# Fitting an antibody to a Double Cache domain

How can one binding surface satisfy charged side chains, exposed backbone and oily patches at once? Charges and backbone groups need partners to replace the water they lose, while nonpolar surfaces need a close fit. This site, on a Double Cache domain-containing protein from a Desulfobacteraceae bacterium, posed all these demands.

Target sequence: MFVYNCNKEVMAAHINSKLVGMKLSEFIDKTGRYLSYDLCVEALKPKGGWAEYWWSKAGGTTPERKISYILKVQGQPYEVSAGIYNPSMTLKQLNDMLK

Starting antibody Fv: VH: DVQLQESGPSLVKPSQTLSLTCSVTGDSITRRTWSWIRKFPGNRLEYMGYVTFSGNTYYNPSLKSRISITRDTSKNQYYLDLNSVTTEDTATYYCANGPLDYWGQGTLVTVSA VL: DIVLTQSPATLSVTPGNSVSLSCRASQSISHRLHWYQQKSHESPRLLIKAYLPDISGIPSRFSGSGSGTDFTLSINSVETEDFGMYFCQQLYNAPRTFGGGTKLEIK

Predicted complex (target, then binder):
Amino acid sequence: MFVYNCNKEVMAAHINSKLVGMKLSEFIDKTGRYLSYDLCVEALKPKGGWAEYWWSKAGGTTPERKISYILKVQGQPYEVSAGIYNPSMTLKQLNDMLK
Amino acid sequence: DVQLQESGPSLVKPSQTLSLTCSVTGDSITRRTWSWIRKFPGNRLEYMGYVTFSGNTYYNPSLKSRISITRDTSKNQYYLDLNSVTTEDTATYYCANGPLDYWGQGTLVTVSA
Amino acid sequence: DIVLTQSPATLSVTPGNSVSLSCRASQSISHRLHWYQQKSHESPRLLIKAYLPDISGIPSRFSGSGSGTDFTLSINSVETEDFGMYFCQQLYNAPRTFGGGTKLEIK
């Protein structure tokens, strides 16, 4: 679980305290995507949205497929996200459930 | 303010390993993703790869297993090793951060017999 | 690999006039395109980030537009300091590829 400030382009909160204050543009996955830009776009949707990216688990070195949901906090300049490692659920399936 | 400076040989013989160093000042290397880019004669740019703030790497498939990007956090430096070079690897090599908003000045490396 | 085709290869302009530079992708890349400027004997400089254009020190006369496959860099009222090479780069899929560039030169 982590918190962005998409307007300031920073990681506002994360269990790994070393990431707090880092620019979101520094988060690039193995496919070359700026994963935080995808999440910030999904956070603009009224019900939030899901994005996929490749990331290493804590203590691991091999990137695995992670899917994360992000939602804007009403009345605050923050977005909250949580994700799971999942190889099979499609973004279409996940985002269709938000309709 | 982040500054990057490339260093290494300007001439490398074919079949050898090209090794370059990027020295970073103004921020800790563990706070950013760091990249290598090269510009061939004729103005073609190629994104070679990167190392993330956590030490994970990405390499352009066109370089296959010839490329290695590593870092030394105690020296605030990161490195490019390109194995088995040919004259086609002659280019200006740049270090940069992940989003490419900070670039080094570039260093010309010529591969010649 | 995603191919980016920039046009024209060379664009001659009188300072004070406005220009548009084209970048076309071989497949949809959504909005994930950056623009760079490289003046003679300098390193490239990031001008435009996709979606999150928050680049301090970039004059407001530069703007990016487009999505999908067709992207444009616009320079309103070109200044003498703007002459040089302009490159687009896609960040949609690996490998990140660059366009072949457009040279902006004085007419």

Residues are numbered sequentially along each chain, rather than by an antibody convention. Every structure and outcome here was computed, and none was measured in a laboratory.

## Light Leu91Arg

Light Leu91, in CDR-L3, rested against target Tyr34. Introduced into the starting design, which was the first running best, Leu91Arg was a predicted setback for binding. The variant could not be placed reliably on the target. A charge may have been poorly tolerated at this nonpolar contact.

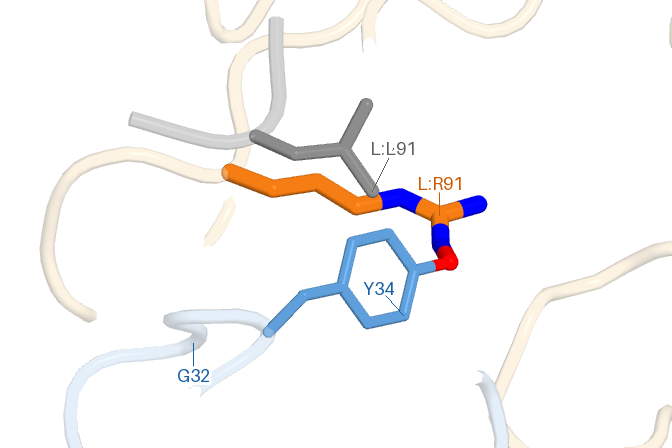
Light Leu91Arg is shown near target Gly32 and Tyr34, with the old side chain gray, the new one orange and target residues blue. Only one of the repeated predictions is pictured each time, with dashes for its possible hydrogen bonds; only those that persist from model to model count as bonds in the text.

## Light Arg32Lys

Light Arg32, in CDR-L1, formed a salt bridge with target Asp38. With lysine there, the complex was predicted to be about as stable as before. Lysine kept the bridge, although it lay near the like charge of target Arg33. Either positive side chain apparently served, and arginine stayed.

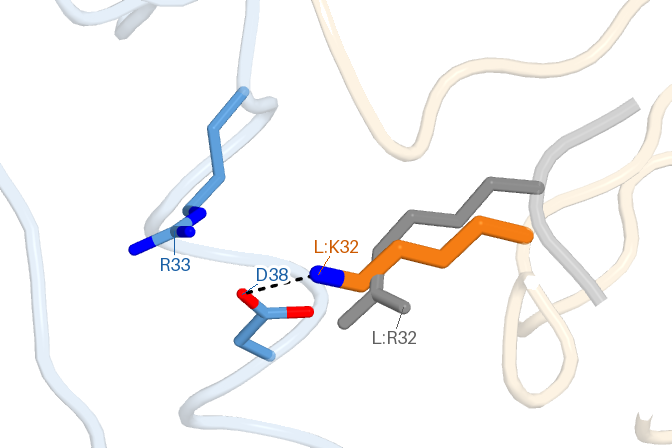
Light Arg32Lys is shown with target Arg33 and Asp38.

## Light Arg96Ile

Light Arg96, in CDR-L3, hydrogen-bonded to the backbone of target Gly32 and lay against that residue and Tyr34. For binding, Arg96Ile was predicted to be detrimental. No dependable pose emerged, perhaps because isoleucine is shorter and its side chain cannot donate a hydrogen bond.

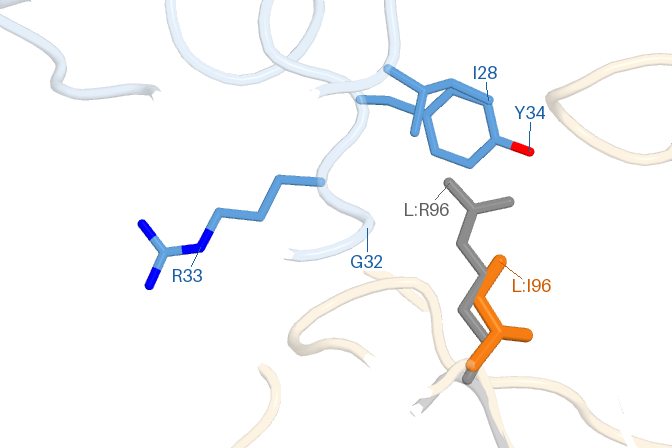
Light Arg96Ile is overlaid on the earlier pose, near target Ile28, Gly32, Arg33 and Tyr34.

## Heavy Asn56Thr

Heavy Asn56, in CDR-H2, only grazed target Ser56 and Thr61. Asn56Thr was modelled as a neutral change and was not kept. Threonine made no lasting contact, suggesting that asparagine had contributed little.

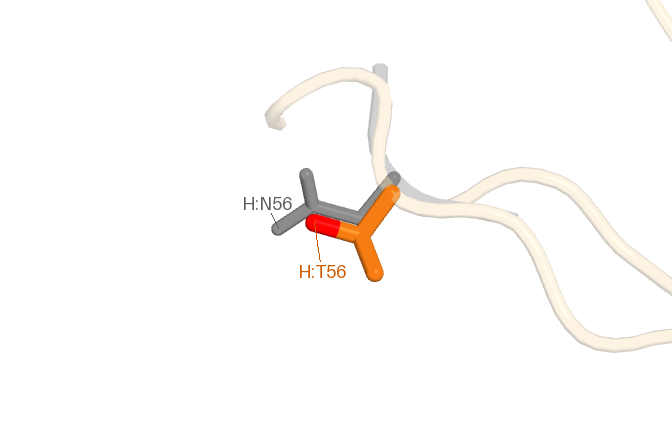
Heavy Asn56Thr is shown with the old binder overlaid on the new pose and no target residue close enough to draw.

## Heavy Gly98Tyr

Heavy Gly98, in CDR-H3, hydrogen-bonded through its backbone to target Tyr34. With Gly98Tyr, the complex was expected to be less stable. Its pose was uncertain. Glycine permits close approaches and unusual backbone angles, and a bulky ring may have prevented either.

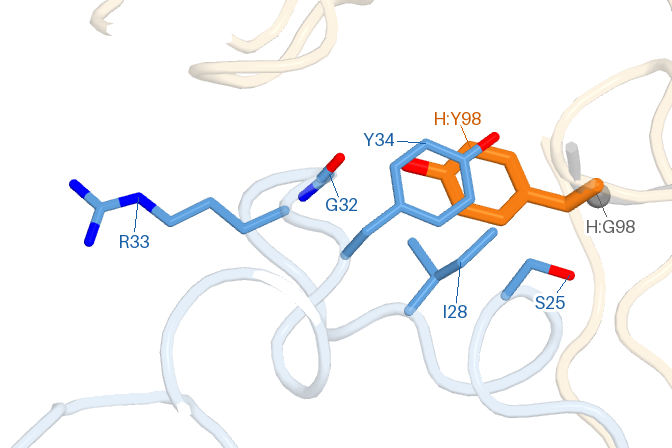
Heavy Gly98Tyr is overlaid on the earlier pose, near target Ser25, Ile28, Gly32, Arg33 and Tyr34.

## Heavy Asn56Asp

Heavy Asn56, still brushing target Ser56 and Thr61, was next replaced with aspartate. The predicted effect on binding was neutral, so asparagine remained. Aspartate formed a salt bridge with target Lys30. Light Tyr51 gained contacts with target Glu9 and Cys40, while light Leu52 left target Tyr37. A bridge at the interface's edge may barely repay the cost of displacing water.

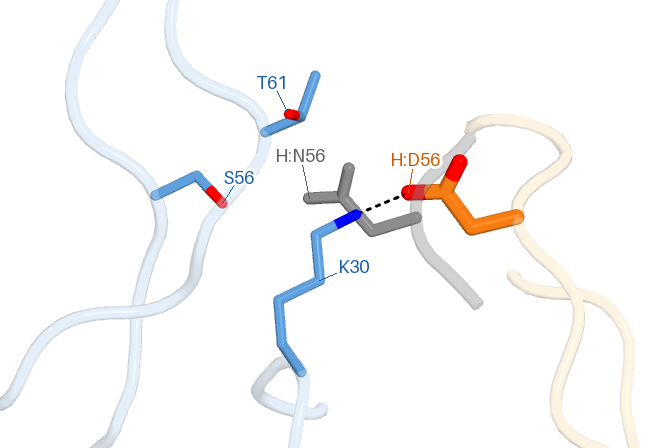
Heavy Asn56Asp is shown with target Lys30, Ser56 and Thr61.

## Heavy Pro99Leu

Heavy Pro99, in CDR-H3, sat against target Ser25 and Tyr34. Pro99Leu was a predicted improvement for binding and became the running best. Leucine touched the same residues, and light Pro53 gained contact with target Glu9. Leucine may have filled the space better or relaxed the loop, though the contacts did not settle this.

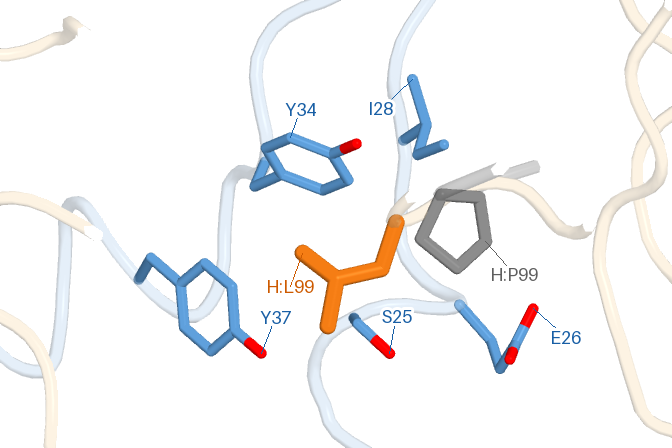
Heavy Pro99Leu is shown with target Ser25, Glu26, Ile28, Tyr34 and Tyr37.

## Heavy Phe53Tyr

Heavy Phe53, in CDR-H2, nestled against target Leu19, Met22, Phe27 and Trp55, and also touched Glu26. With Phe53Tyr, the computed stability of the complex was about unchanged. Tyrosine lost the Glu26 contact but covered the same hydrophobic patch, so the ring seemed to matter more than the hydroxyl. Phenylalanine stayed.

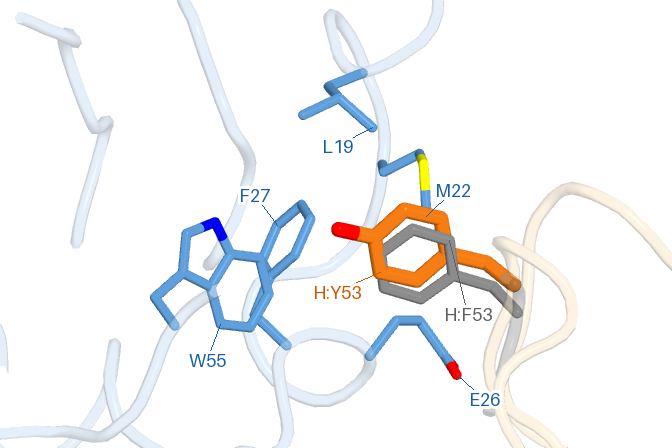
Heavy Phe53Tyr is shown with target Leu19, Met22, Glu26, Phe27 and Trp55.

## Heavy Arg31Ser and light Lys49Leu

Heavy Arg31, in CDR-H1, hydrogen-bonded to the backbone of target Lys18 and leaned on Met22. Light Lys49, a framework residue, formed a salt bridge with target Glu9. Together, Arg31Ser and Lys49Leu were predicted to be detrimental. Neither new residue held a target contact. Heavy Phe53 also lost target Trp55, and light Pro53 lost Glu9. The missing polar links probably mattered, but their separate costs were unknown.

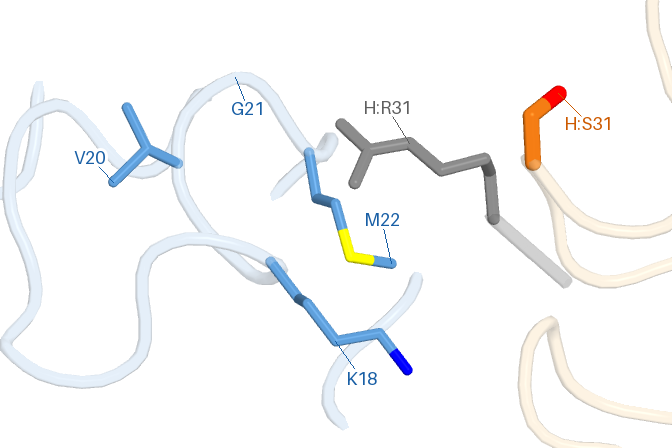
Heavy Arg31Ser is shown with target Lys18, Val20, Gly21 and Met22.

## Light Tyr92Thr and Arg96Tyr

In CDR-L3, the backbone of light Tyr92 hydrogen-bonded to target Arg33. Light Arg96 bonded to the backbone of target Gly32 and touched Ile28 and Tyr34. Introduced together, Tyr92Thr and Arg96Tyr were a modelled setback.

Threonine only skimmed Arg33, while the new tyrosine kept the Gly32 bond and Tyr34 contact but lost Ile28. Light Leu52 replaced light Pro53 against target Glu9. Heavy Thr33 lost its bond to the target Glu26 backbone, and heavy Phe53 left target Trp55. This suggested a wider shift that could not be assigned to either replacement alone.

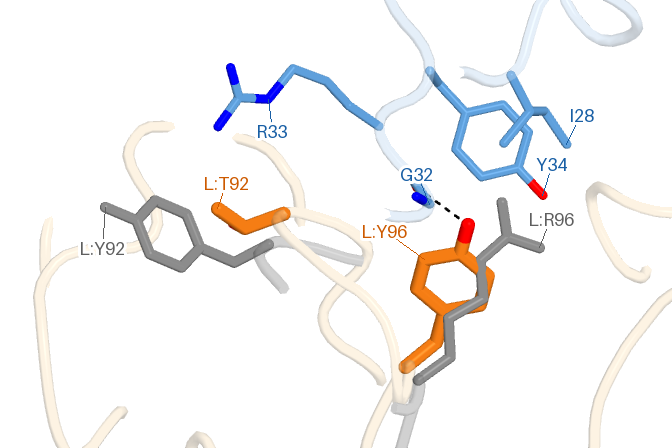
Light Tyr92Thr and Arg96Tyr are shown with target Ile28, Gly32, Arg33 and Tyr34.

## Heavy Thr57Ile

Heavy Thr57, in CDR-H2, had no persistent contact with the target. With Thr57Ile, the complex was expected to be about as stable as before. Isoleucine also found no partner, so its extra nonpolar surface presumably went unused. It was not kept.

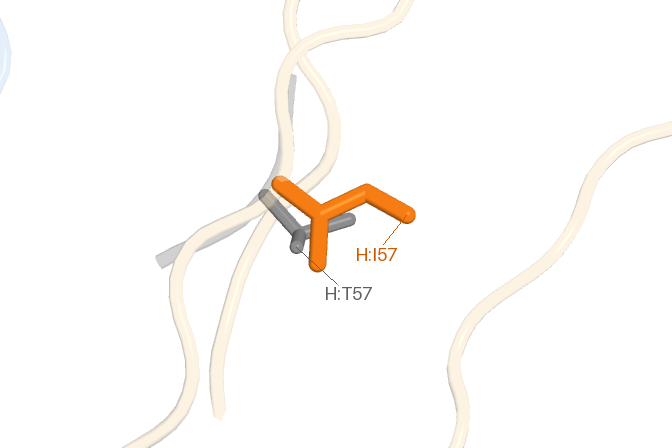
Heavy Thr57Ile is shown with no target residue close enough to draw.

## Heavy Thr33Ser

Heavy Thr33, in CDR-H1, hydrogen-bonded to target Glu26 through both backbone and side chain, and touched target Ile28. For binding, Thr33Ser was predicted to be beneficial, and it joined Leu99 in the running best. Serine kept the bonds but lost Ile28, while light Tyr92 settled against target Arg33. Removing a methyl group may have eased crowding while preserving the useful hydroxyl.

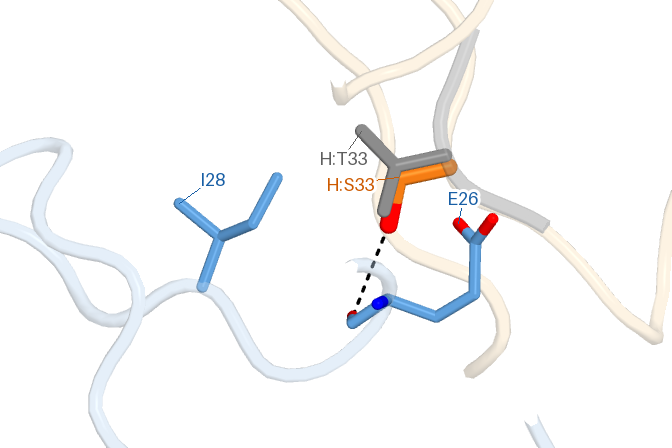
Heavy Thr33Ser is shown with target Glu26 and Ile28.

## Light Arg32Tyr

Light Arg32 now lay against the like-charged target Arg33 while bridging to Asp38. In this binder, Arg32Tyr was a predicted setback. Tyrosine touched and hydrogen-bonded to Asp38, and light Leu52 gained contact with target Glu9. Since lysine had been tolerated, the salt bridge probably outweighed the nearby repulsion.

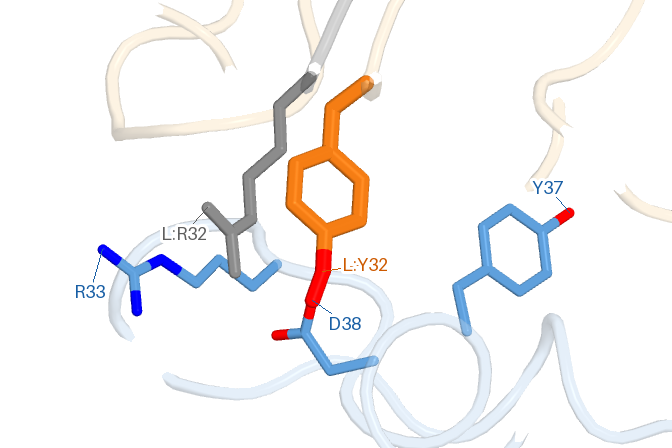
Light Arg32Tyr is shown with target Arg33, Tyr37 and Asp38.

## Heavy Ser54Asn and light Leu91Tyr

Heavy Ser54, in CDR-H2, made no regular target contact, while light Leu91 rested on target Tyr34. With both Ser54Asn and Leu91Tyr, the complex was predicted to be far more stable, and both entered the running best.

Asparagine lightly brushed target Trp55, and the new tyrosine lay against Tyr34. Light Arg96 gained a hydrogen bond to Tyr34, light Tyr51 reached target Cys40, and light Leu52 reached target Glu9. An aromatic neighbour may have seated Tyr34 better, but neither replacement was tested alone.

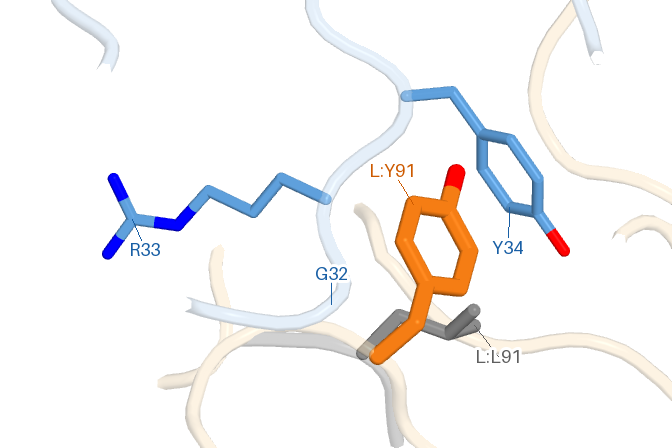
Light Leu91Tyr is shown with target Gly32, Arg33 and Tyr34.

## Heavy Asp101Glu

Heavy Asp101, in CDR-H3, held no contact with the target. Asp101Glu was computed to be detrimental to binding. Glutamate made no stable contact either, leaving the result unexplained by the interface. The longer side chain might have disturbed the loop's base.

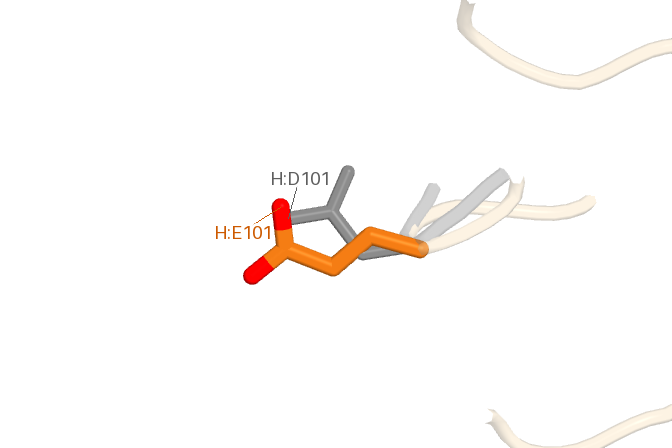
Heavy Asp101Glu is shown with no target residue close enough to draw.

## Light Arg32Tyr revisited

In the updated running best, light Arg32 still bridged to target Asp38 beside Arg33. Introduced here, Arg32Tyr was again a predicted setback. Tyrosine touched both residues and hydrogen-bonded to Asp38, but this apparently could not replace the attraction between opposite charges.

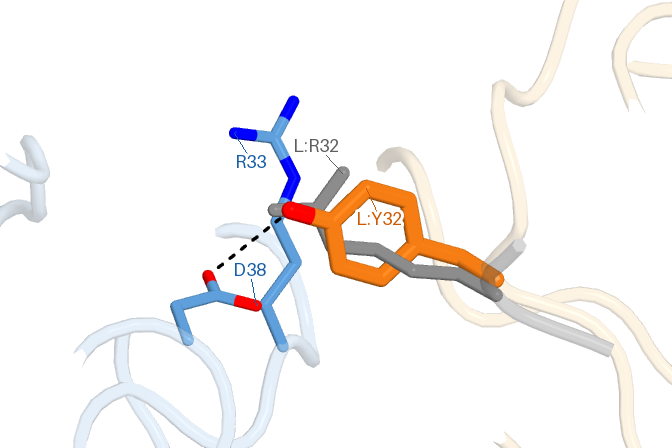
Light Arg32Tyr is shown in the updated binder with target Arg33 and Asp38.

## Heavy Phe53Pro

Heavy Phe53 covered target Leu19, Met22, Phe27 and Trp55. With Phe53Pro, the complex was predicted to be far less stable. Proline abandoned the patch and only grazed target Glu26. Unlike tyrosine, it probably lacked the reach to cover this surface, and it may also have distorted the loop.

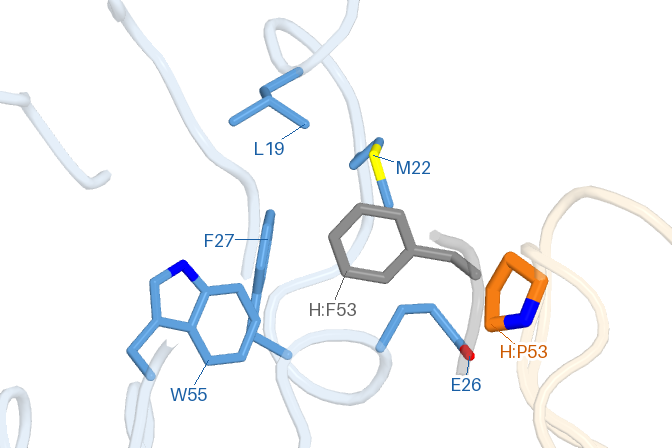
Heavy Phe53Pro is shown with target Leu19, Met22, Glu26, Phe27 and Trp55.

## The resulting design

The best design overall carried heavy Thr33Ser, Ser54Asn and Pro99Leu, with light Leu91Tyr. It was predicted to bind far better than the start, with a confidently modelled interface.

Final sequence: VH: DVQLQESGPSLVKPSQTLSLTCSVTGDSITRRSWSWIRKFPGNRLEYMGYVTFNGNTYYNPSLKSRISITRDTSKNQYYLDLNSVTTEDTATYYCANGLLDYWGQGTLVTVSA VL: DIVLTQSPATLSVTPGNSVSLSCRASQSISHRLHWYQQKSHESPRLLIKAYLPDISGIPSRFSGSGSGTDFTLSINSVETEDFGMYFCQQYYNAPRTFGGGTKLEIK

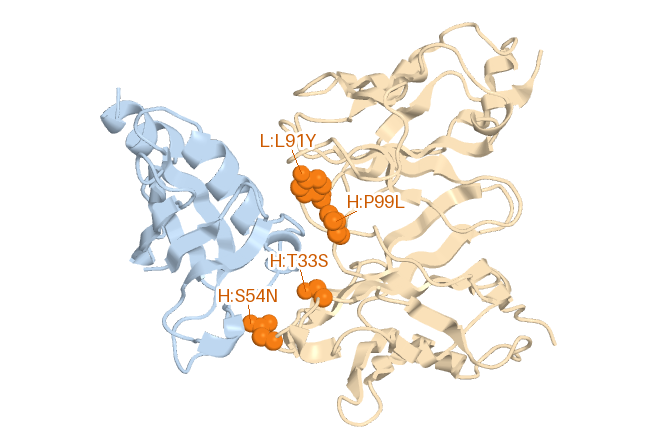
The final complex is shown with the target pale blue, the binder pale orange and the changed side chains as orange spheres.

## What this target wants

The predictions favored an aromatic ring at heavy 53 for the patch formed by target Leu19, Met22, Phe27 and Trp55. Around target Tyr34, they favored glycine at heavy 98, leucine at heavy 99, arginine at light 96, and tyrosine at light 91, the last tested only alongside heavy Asn54.

They also favored a positive charge at light 32 facing target Asp38, and a small hydroxyl side chain at heavy 33 beside target Glu26. Heavy Arg31, light Lys49 and light Tyr92 appeared worth keeping, although each was replaced only as part of a pair. Heavy 56 and 57 offered little to gain.

The changes to avoid, by these predictions, were proline at heavy 53, bulk at heavy 98, arginine at light 91, loss of the charge at light 32 or 96, and lengthening heavy Asp101.